Target: DUF5678 domain-containing protein, from Planctomycetota; the chain shown may be only one domain of it: MRKPDVTIRGTRHASAQEAIAQVSVSRDNHAIVVGGTYLSVAKAEAERLEASGIPFAYLCVRDGRIVTVPVHD

Starting binder, a nanobody, with both chains numbered sequentially from their first residue: QVQLQESGGGLVQAGGSLRLSCAASGISVSGRNMAWYRQTPGKQRERIAIILSGGTTNYVDSVKGRFTISRDDAKNTMYLQMNSLIPEDTAVYYCNLQAATPTELRIFWGRGTQVTVSS

The predicted pose of the binder on its target:
Amino acid sequence: MRKPDVTIRGTRHASAQEAIAQVSVSRDNHAIVVGGTYLSVAKAEAERLEASGIPFAYLCVRDGRIVTVPVHD
Amino acid sequence: QVQLQESGGGLVQAGGSLRLSCAASGISVSGRNMAWYRQTPGKQRERIAIILSGGTTNYVDSVKGRFTISRDDAKNTMYLQMNSLIPEDTAVYYCNLQAATPTELRIFWGRGTQVTVSS
């Protein structure tokens, strides 16, 4: 069964650090990583991605470190 | 229109090798992140190998040392060399390609190719 193609709207960043910095100034956004690409996306876009089944992870800060929280594995 | 077509799957005895190919049309593979995923019934798909636009590769531990991802930009094709296959490698293998701009990430999937490893 073929996986659906997906388009993700957001801002691409060169690093997890830059993605996290962006969402610190815009509280309606989430920092994510999708297959090696760092993005900041709107909350609604993140919810759409969760529903789509595409593998990605949230980027969060825990104890001063950036960690990934996988959504689909 | 963008299409990814996997080939090279099949039935192989444990300890054997296969080489998977992913031919892209409607989009260049050059300068883009590409990956191989696999999926077994009842489980979520797993990314097993990725090749980044700059050529850096990464693998999950279960395939390190046995699988090699590569890309031939002139043929617009990505490869997965699979050596020392074990029954646990049995899965449908999917090609994945990303096309990114500063404000948009497009993700494309192939149709998948079955790999079956017999004991």

Every structure and every verdict on binding below is computed; nothing here has been measured.

## Candidate 1: Q98N

Q98 sits in the binder's CDR3, where its side chain hydrogen-bonds to the backbone of target V34 and to target T37. The mutation Q98→N keeps the amide but shortens the side chain. Is it something I'd regret ordering, binding-wise?

No, predicted binding improves, and N98 is carried forward. The contacts don't explain why: N98 only brushes target G35, both of Q98's hydrogen bonds are gone, and the binder's N33 loses its own bond to T37.

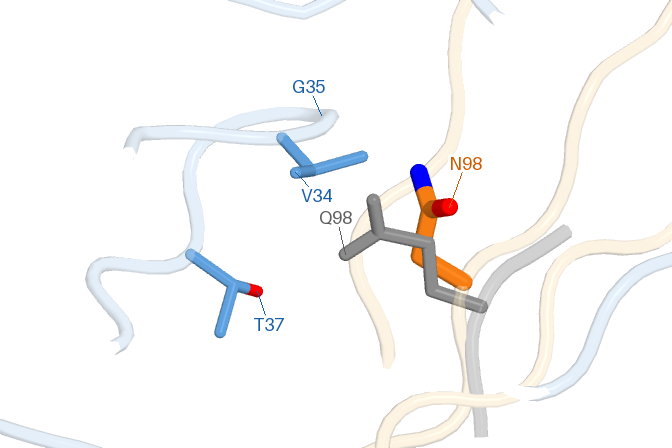
Q98→N in close-up, with the old side chain in gray, the new one in orange and target residues V34, G35 and T37 in blue. Each close-up shows one of several predicted models, with close polar atoms joined by dashes; only those that persist from model to model count as bonds in the text.

## Candidate 2: T103N

T103, also in CDR3, pairs backbone to backbone with target G10. Would T103→N disrupt binding to the target?

Yes, the model expects binding to be badly disrupted, so T103 stays in the current lead. Yet N103 keeps the same backbone pairing with G10, so the contacts show no clear cause. One possibility is that the larger, more polar amide suits this spot less well than threonine's compact side chain.

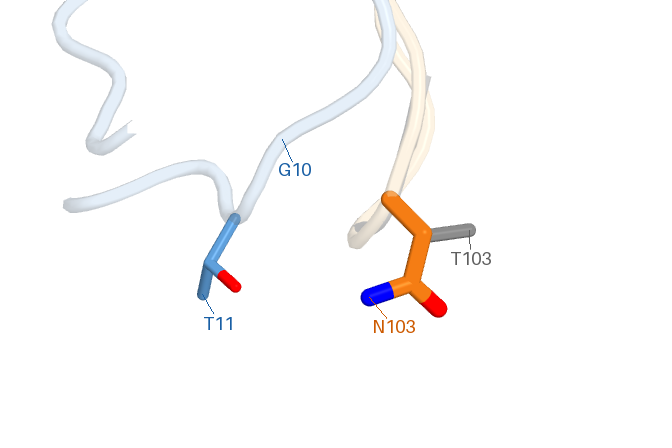
T103→N in close-up, with target residues G10 and T11.

## Candidate 3: N98Q + T101R

This candidate combines N98→Q, which restores the starting residue, with T101→R. In the current lead, N98 lightly touches target G35 and T101 lightly touches target R12, both from CDR3. Suppose the pair were introduced into the binder. What would happen to its binding?

It would probably weaken. Q98 regains its hydrogen bonds to V34's backbone and to T37, while R101 still only grazes R12. The first candidate already favored N98 over Q98, so that reversal probably accounts for some of the loss. A second positive charge near R12 may add to it, but the pair can't settle that.

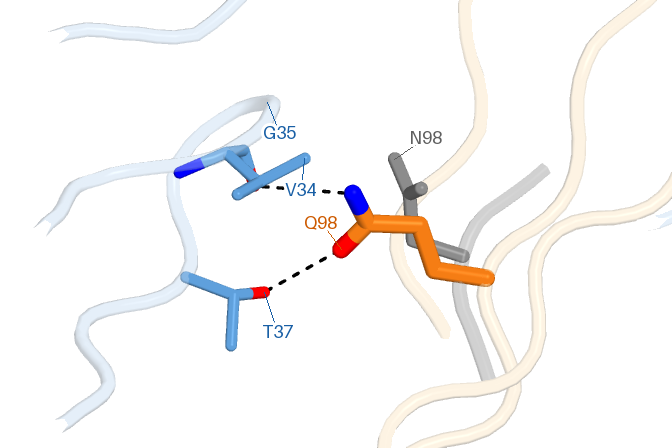
N98→Q in close-up, with target residues V34, G35 and T37.

## Candidate 4: N98S + E104Y

Here N98→S joins E104→Y. N98 makes only its light contact with G35, but E104, in CDR3, rests against target T7 and forms a salt bridge with target R9. Explain how the pair changes binding to the target.

It erodes binding, by prediction. Y104 still lies against T7 but has no charge to offer R9, and that lost attraction is a plausible cause. S98 does little more than skim V34 and G35. Since both mutations arrive together, neither can be blamed alone.

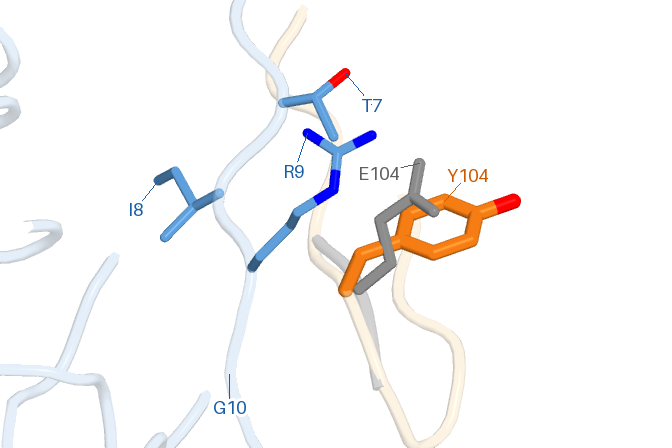
E104→Y in close-up, with target residues T7, I8, R9 and G10.

## Candidate 5: L52E

L52 belongs to CDR2 and makes slight contact with target G36. I'm tempted to drop L52→E from the panel. Would that mean missing a better binder?

No, drop it; predicted binding declines sharply. E52 holds no lasting contact with the target, and its neighbor I50 lets go of target G35. A likely reason is that a negative charge has replaced a greasy side chain at a spot with no positively charged partner in contact.

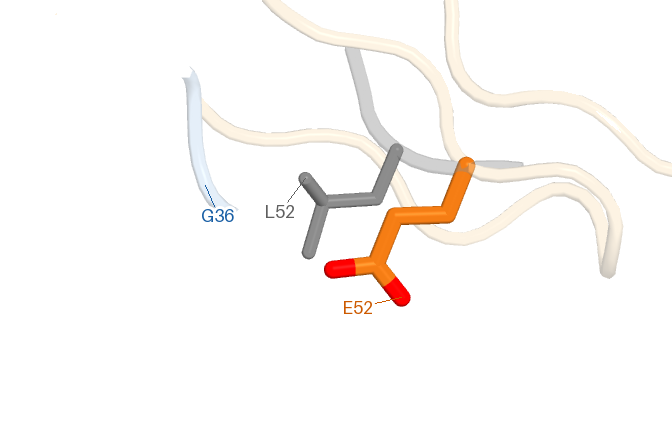
L52→E in close-up, with target residue G36.

## Candidate 6: L105T

L105 sits centrally in the CDR3 contact. Its backbone pairs with target I8, and its side chain nestles among target I8, V34, T37 and L39. Give me a call on L105→T: keep, cut, or indifferent?

Cut; binding is predicted to worsen greatly. The model can't place this variant against the target with confidence, so there are no new contacts to read. Threonine is smaller and more polar than leucine, and probably fills this largely greasy patch poorly.

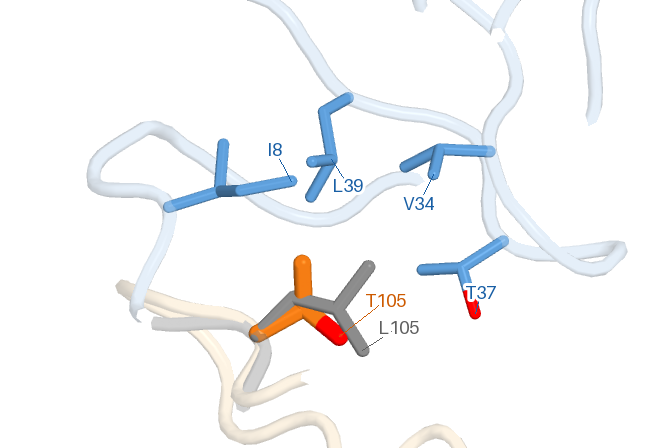
L105→T in close-up, with target residues I8, V34, T37 and L39.

## Candidate 7: A100S + I107V

Two CDR3 mutations come together, A100→S and I107→V. A100 leans on target R12. I107 pairs through its backbone with target V6 and packs its side chain against target I8. Is the pair something I'd regret ordering, binding-wise?

No, it improves predicted binding, and both mutations join N98 in the current lead. S100 hydrogen-bonds to R12, including through its own backbone. V107 keeps the pairing with V6 but gives up I8. Elsewhere, N33 regains its bond to T37, P102 settles on R12 and W109 on target P55. Serine's added polarity may help beside R12, though the pair doesn't reveal which mutation matters more.

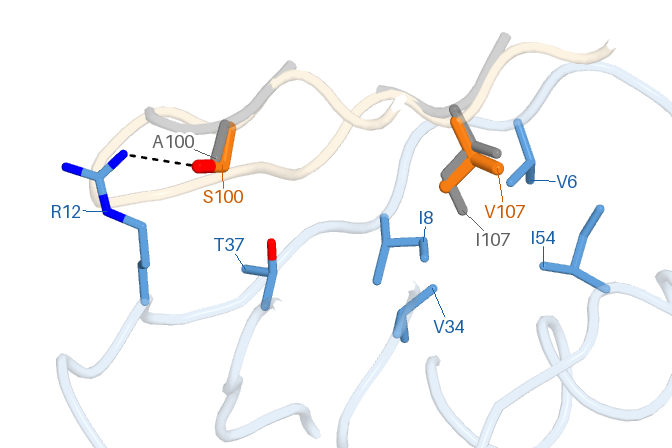
A100→S and I107→V in close-up, with target residues V6, I8, R12, V34, T37 and I54.

## Candidate 8: R106Q

R106, in CDR3, makes only passing contact with target V6 and T7. Would R106→Q disrupt binding to the target?

Yes, binding is predicted to be disrupted, and R106 stays. Q106 turns up against target P4, and the surroundings rearrange. V107 gains a backbone pairing with target D5, F108 moves from D5 to P4, and Q1 meets target M1. In exchange, N33 loses its bond to T37 and R45 its contact with target K3. Those losses may outweigh the gains, though why losing one positive charge would cause them isn't clear.

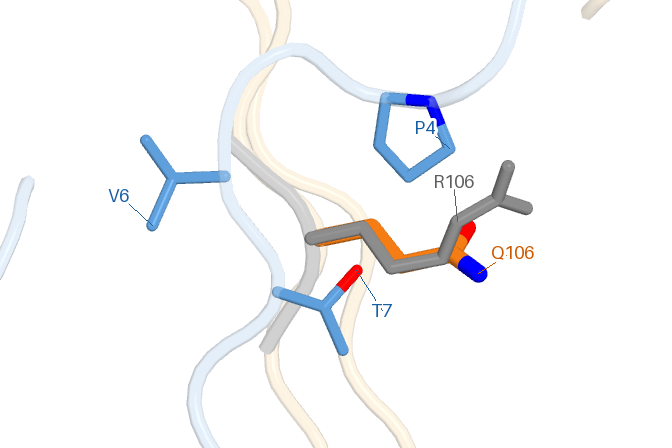
R106→Q in close-up, with target residues P4, V6 and T7.

## Candidate 9: T103N + E104D

T103→N returns, now beside E104→D. In the current lead, T103 pairs with G10 through its backbone and E104 lies against T7. Suppose both were introduced into the binder. What would happen to its binding?

It would probably weaken a great deal. No reliable placement emerges, so neither new residue has contacts to describe. N103 alone was already predicted to be very costly in an earlier lead, which makes it a likely contributor. Aspartate keeps glutamate's charge on a shorter side chain, but its share of the damage is unknown.

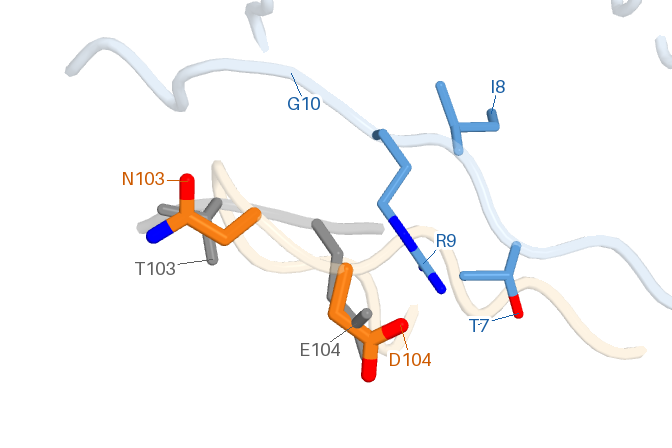
T103→N and E104→D overlaid on the earlier design's pose, with target residues T7, I8, R9 and G10.

## Candidate 10: V107Y

V107, carried forward in the current lead, pairs backbone to backbone with target V6. Explain how V107→Y changes binding to the target.

It severely erodes binding, according to the model, which finds no dependable pose for the variant. Tyrosine is far larger than valine, and its ring probably doesn't fit in the space valine occupies.

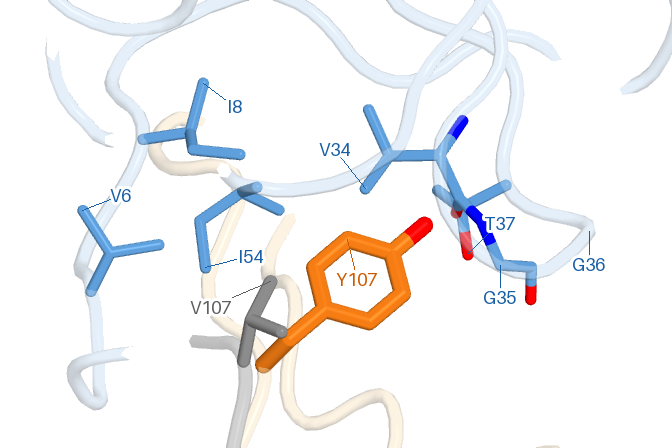
V107→Y overlaid on the earlier design's pose, with target residues V6, I8, V34, G35, G36, T37 and I54.

## Candidate 11: F108N

F108, near the end of CDR3, lies against target D5. I'm tempted to drop F108→N from the panel. Would that mean missing a better binder?

No, drop it; predicted binding declines. N108 stays against D5 and even gains a hydrogen bond to it. That evidently isn't enough in the model, perhaps because asparagine gives up the broad aromatic surface of phenylalanine.

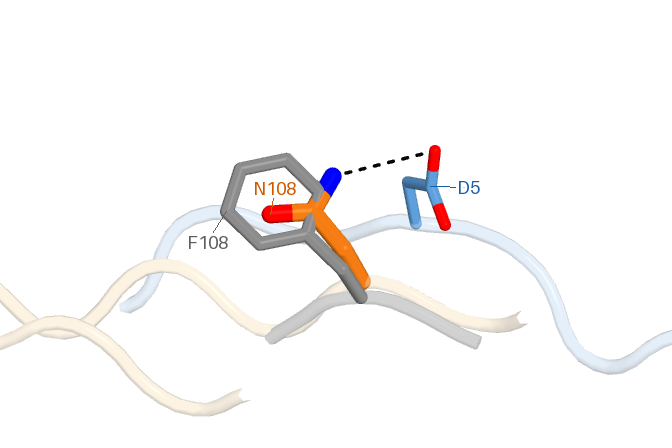
F108→N in close-up, with target residue D5.

## Candidate 12: N33Y + P102L

N33→Y, in CDR1, is paired with P102→L, in CDR3. The side chain of N33 hydrogen-bonds to the backbone of target G35 and G36 and to T37. P102 pairs through its backbone with R12 and also packs against it. Give me a call on the pair: keep, cut, or indifferent?

Cut; binding is predicted to worsen greatly, with no trustworthy pose to inspect. Tyrosine is much bulkier than asparagine and lacks its amide, so it may not replace N33's bonds. Leucine could be at fault too, and this pair can't separate them.

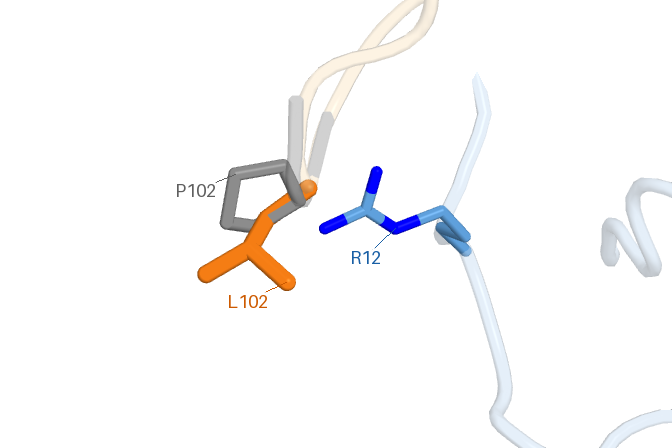
P102→L in close-up, with target residue R12.

## Candidate 13: T103V + L105Y

T103→V and L105→Y alter two CDR3 positions already met: T103, paired with G10, and L105, paired with I8 and packed among I8, V34, T37 and L39. Is the pair something I'd regret ordering, binding-wise?

Probably; predicted binding gets far worse, and the variant has no settled pose. Tyrosine is bulkier than leucine and carries a polar hydroxyl, so it may be a poor match for L105's patch. Valine removes threonine's hydroxyl, but its separate effect can't be judged.

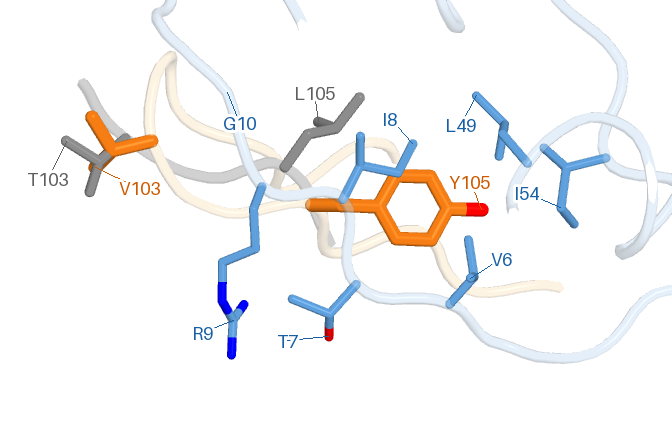
T103→V and L105→Y overlaid on the earlier design's pose, with target residues V6, T7, I8, R9, G10, L49 and I54.

## Candidate 14: L105M

The same L105 now changes to another greasy residue of similar size, with L105→M. Would this disrupt binding to the target?

Yes, it is predicted to, though less drastically than threonine at this position. M105 retains the backbone pairing with I8 and touches the same four target residues. The only listed loss is P102's packing on R12. The contacts explain little here; perhaps methionine's unbranched side chain fills the patch less snugly.

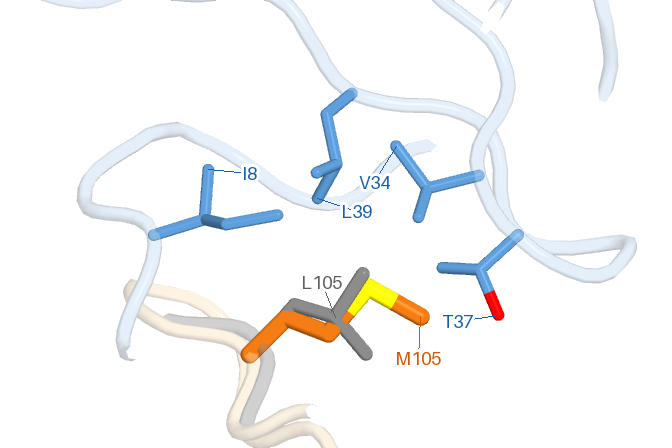
L105→M in close-up, with target residues I8, V34, T37 and L39.

## Candidate 15: N33D

N33 still bonds to the backbone of G35 and G36 and to T37. Suppose N33→D were introduced into the binder. What would happen to its binding?

It would probably weaken severely. D33 merely skims G36 and T37, with none of the old hydrogen bonds, and P102 comes away from R12. The two side chains are nearly the same size, so the likely culprit is the negative charge that replaces a neutral amide.

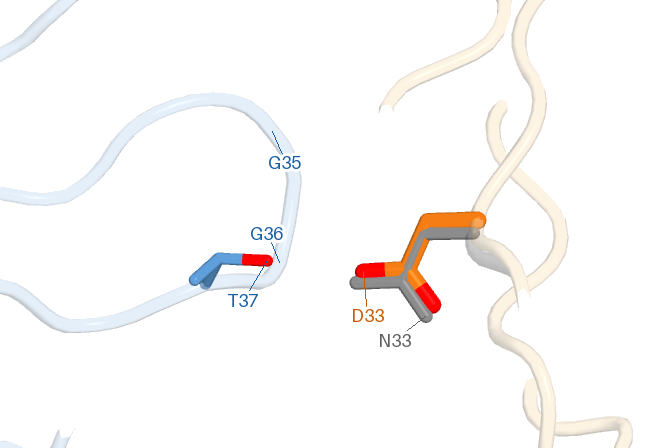
N33→D in close-up, with target residues G35, G36 and T37.

## Candidate 16: E104D + R106K

E104→D and R106→K each preserve the charge of the residue they replace. E104 rests on T7, while R106 just reaches V6 and T7. Explain how the pair changes binding to the target.

It strongly erodes binding, the model predicts, and no firm pose is found. Matching charge is evidently not sufficient, so side-chain size or shape may matter here. Which of the two positions is more sensitive remains open.

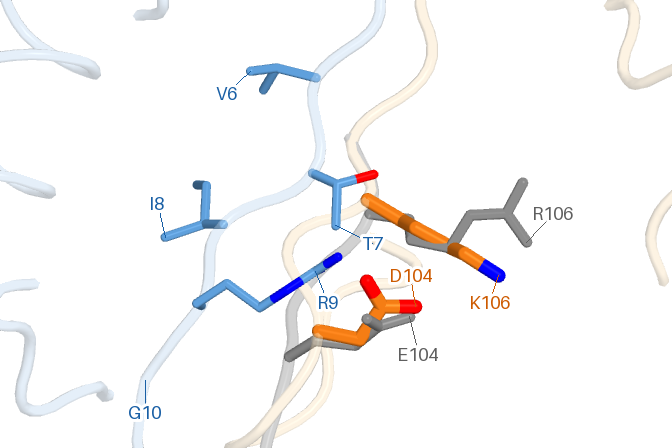
E104→D and R106→K overlaid on the earlier design's pose, with target residues V6, T7, I8, R9 and G10.

## Candidate 17: V107L

V107 holds its backbone pairing with V6. I'm tempted to drop V107→L from the panel. Would that mean missing a better binder?

No, drop it; predicted binding declines. L107 keeps the pairing and adds packing on V6, I8 and V34, while N98 gains a bond to G35's backbone. But N33 loses its bond to T37, P102 leaves R12 and W109 leaves P55. The larger side chain may be buying its own contacts at its neighbors' expense.

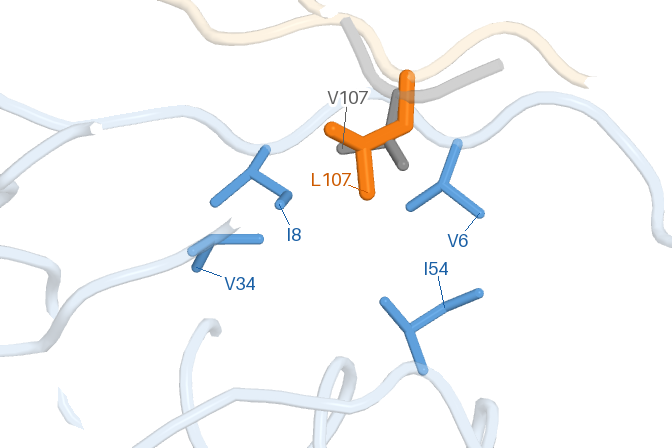
V107→L in close-up, with target residues V6, I8, V34 and I54.

## Candidate 18: T57I

T57 lies in CDR2 and has no lasting contact with the target. Give me a call on T57→I: keep, cut, or indifferent?

Keep; predicted binding improves, and I57 joins N98, S100 and V107 in the current lead. I57 doesn't touch the target either, so the contacts offer no explanation.

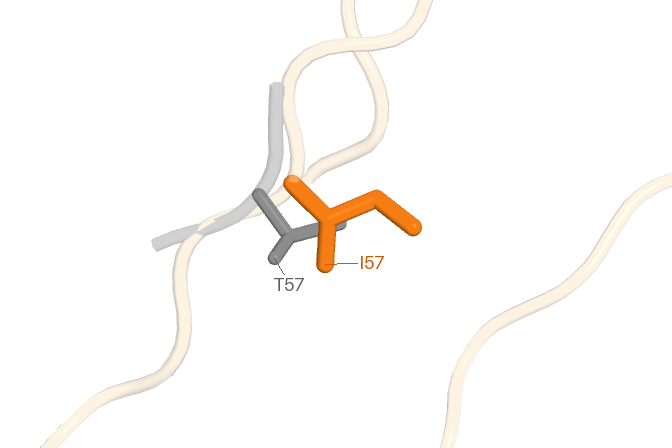
T57→I in close-up, with no target residue near enough to be drawn.

## Candidate 19: V107L

V107→L comes back, this time in the lead that carries I57. Here V107 pairs with V6 and packs against V6 and target I54. Is it something I'd regret ordering, binding-wise?

Probably; predicted binding gets far worse. L107 keeps the backbone pairing but shifts its packing to I8 and V34. I50 gains contact with G35, and N98 bonds to the backbone of V34 and G35, yet W109 again loses P55. New contacts don't rescue the prediction, and leucine's extra bulk remains a reasonable suspect.

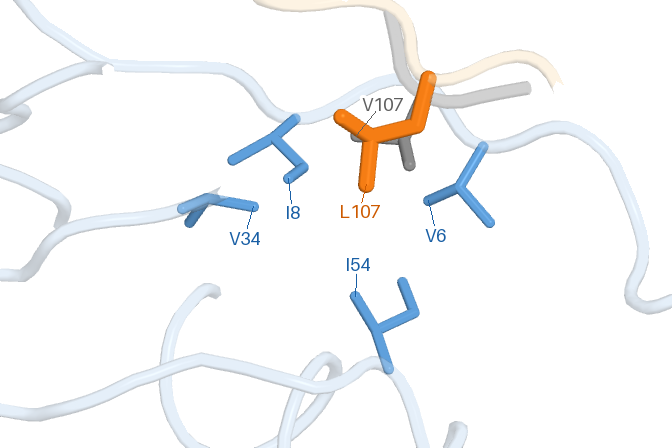
V107→L in close-up, made in the lead carrying I57, with target residues V6, I8, V34 and I54.

## What this target wants from a binder

The best design overall carries T57I, Q98N, A100S and I107V, and is predicted to bind far better than the start: QVQLQESGGGLVQAGGSLRLSCAASGISVSGRNMAWYRQTPGKQRERIAIILSGGTINYVDSVKGRFTISRDDAKNTMYLQMNSLIPEDTAVYYCNLNASTPTELRVFWGRGTQVTVSS

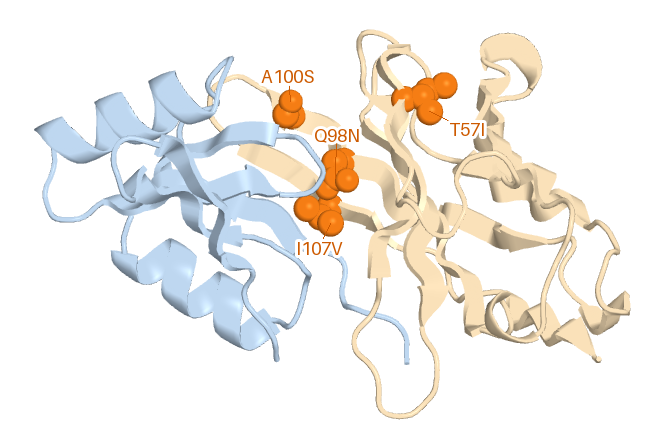
The whole final complex, with the target in pale blue, the binder in pale orange and the side chains that differ from the start as orange spheres.

The predictions favor a CDR3 that pairs along the target's V6-to-R12 stretch, with CDR1 reaching G35, G36 and T37. At 105, they favor leucine: threonine and methionine each lose alone, and tyrosine loses in company. At 107, compact valine looks best, with leucine losing twice and tyrosine once. At 33, a neutral amide suits the bonds to G35, G36 and T37, whereas aspartate is very costly.

Threonine is the safer choice at 103, since asparagine fails even alone, and an aromatic residue is favored over asparagine at 108. Position 98 prefers asparagine to glutamine, for reasons the contacts don't show. Serine at 100 looks promising beside R12, but it was only tested together with valine at 107. Glutamate at 104 also seems worth keeping, though its replacements always came with other mutations. Arginine at 106 is favored over glutamine.

What to avoid is a negative charge at 33 or 52, extra bulk at 107, and polarity at 105. Isoleucine at 57 is a reminder that a predicted gain can come from a residue that never touches the target, and that counting contacts alone can mislead.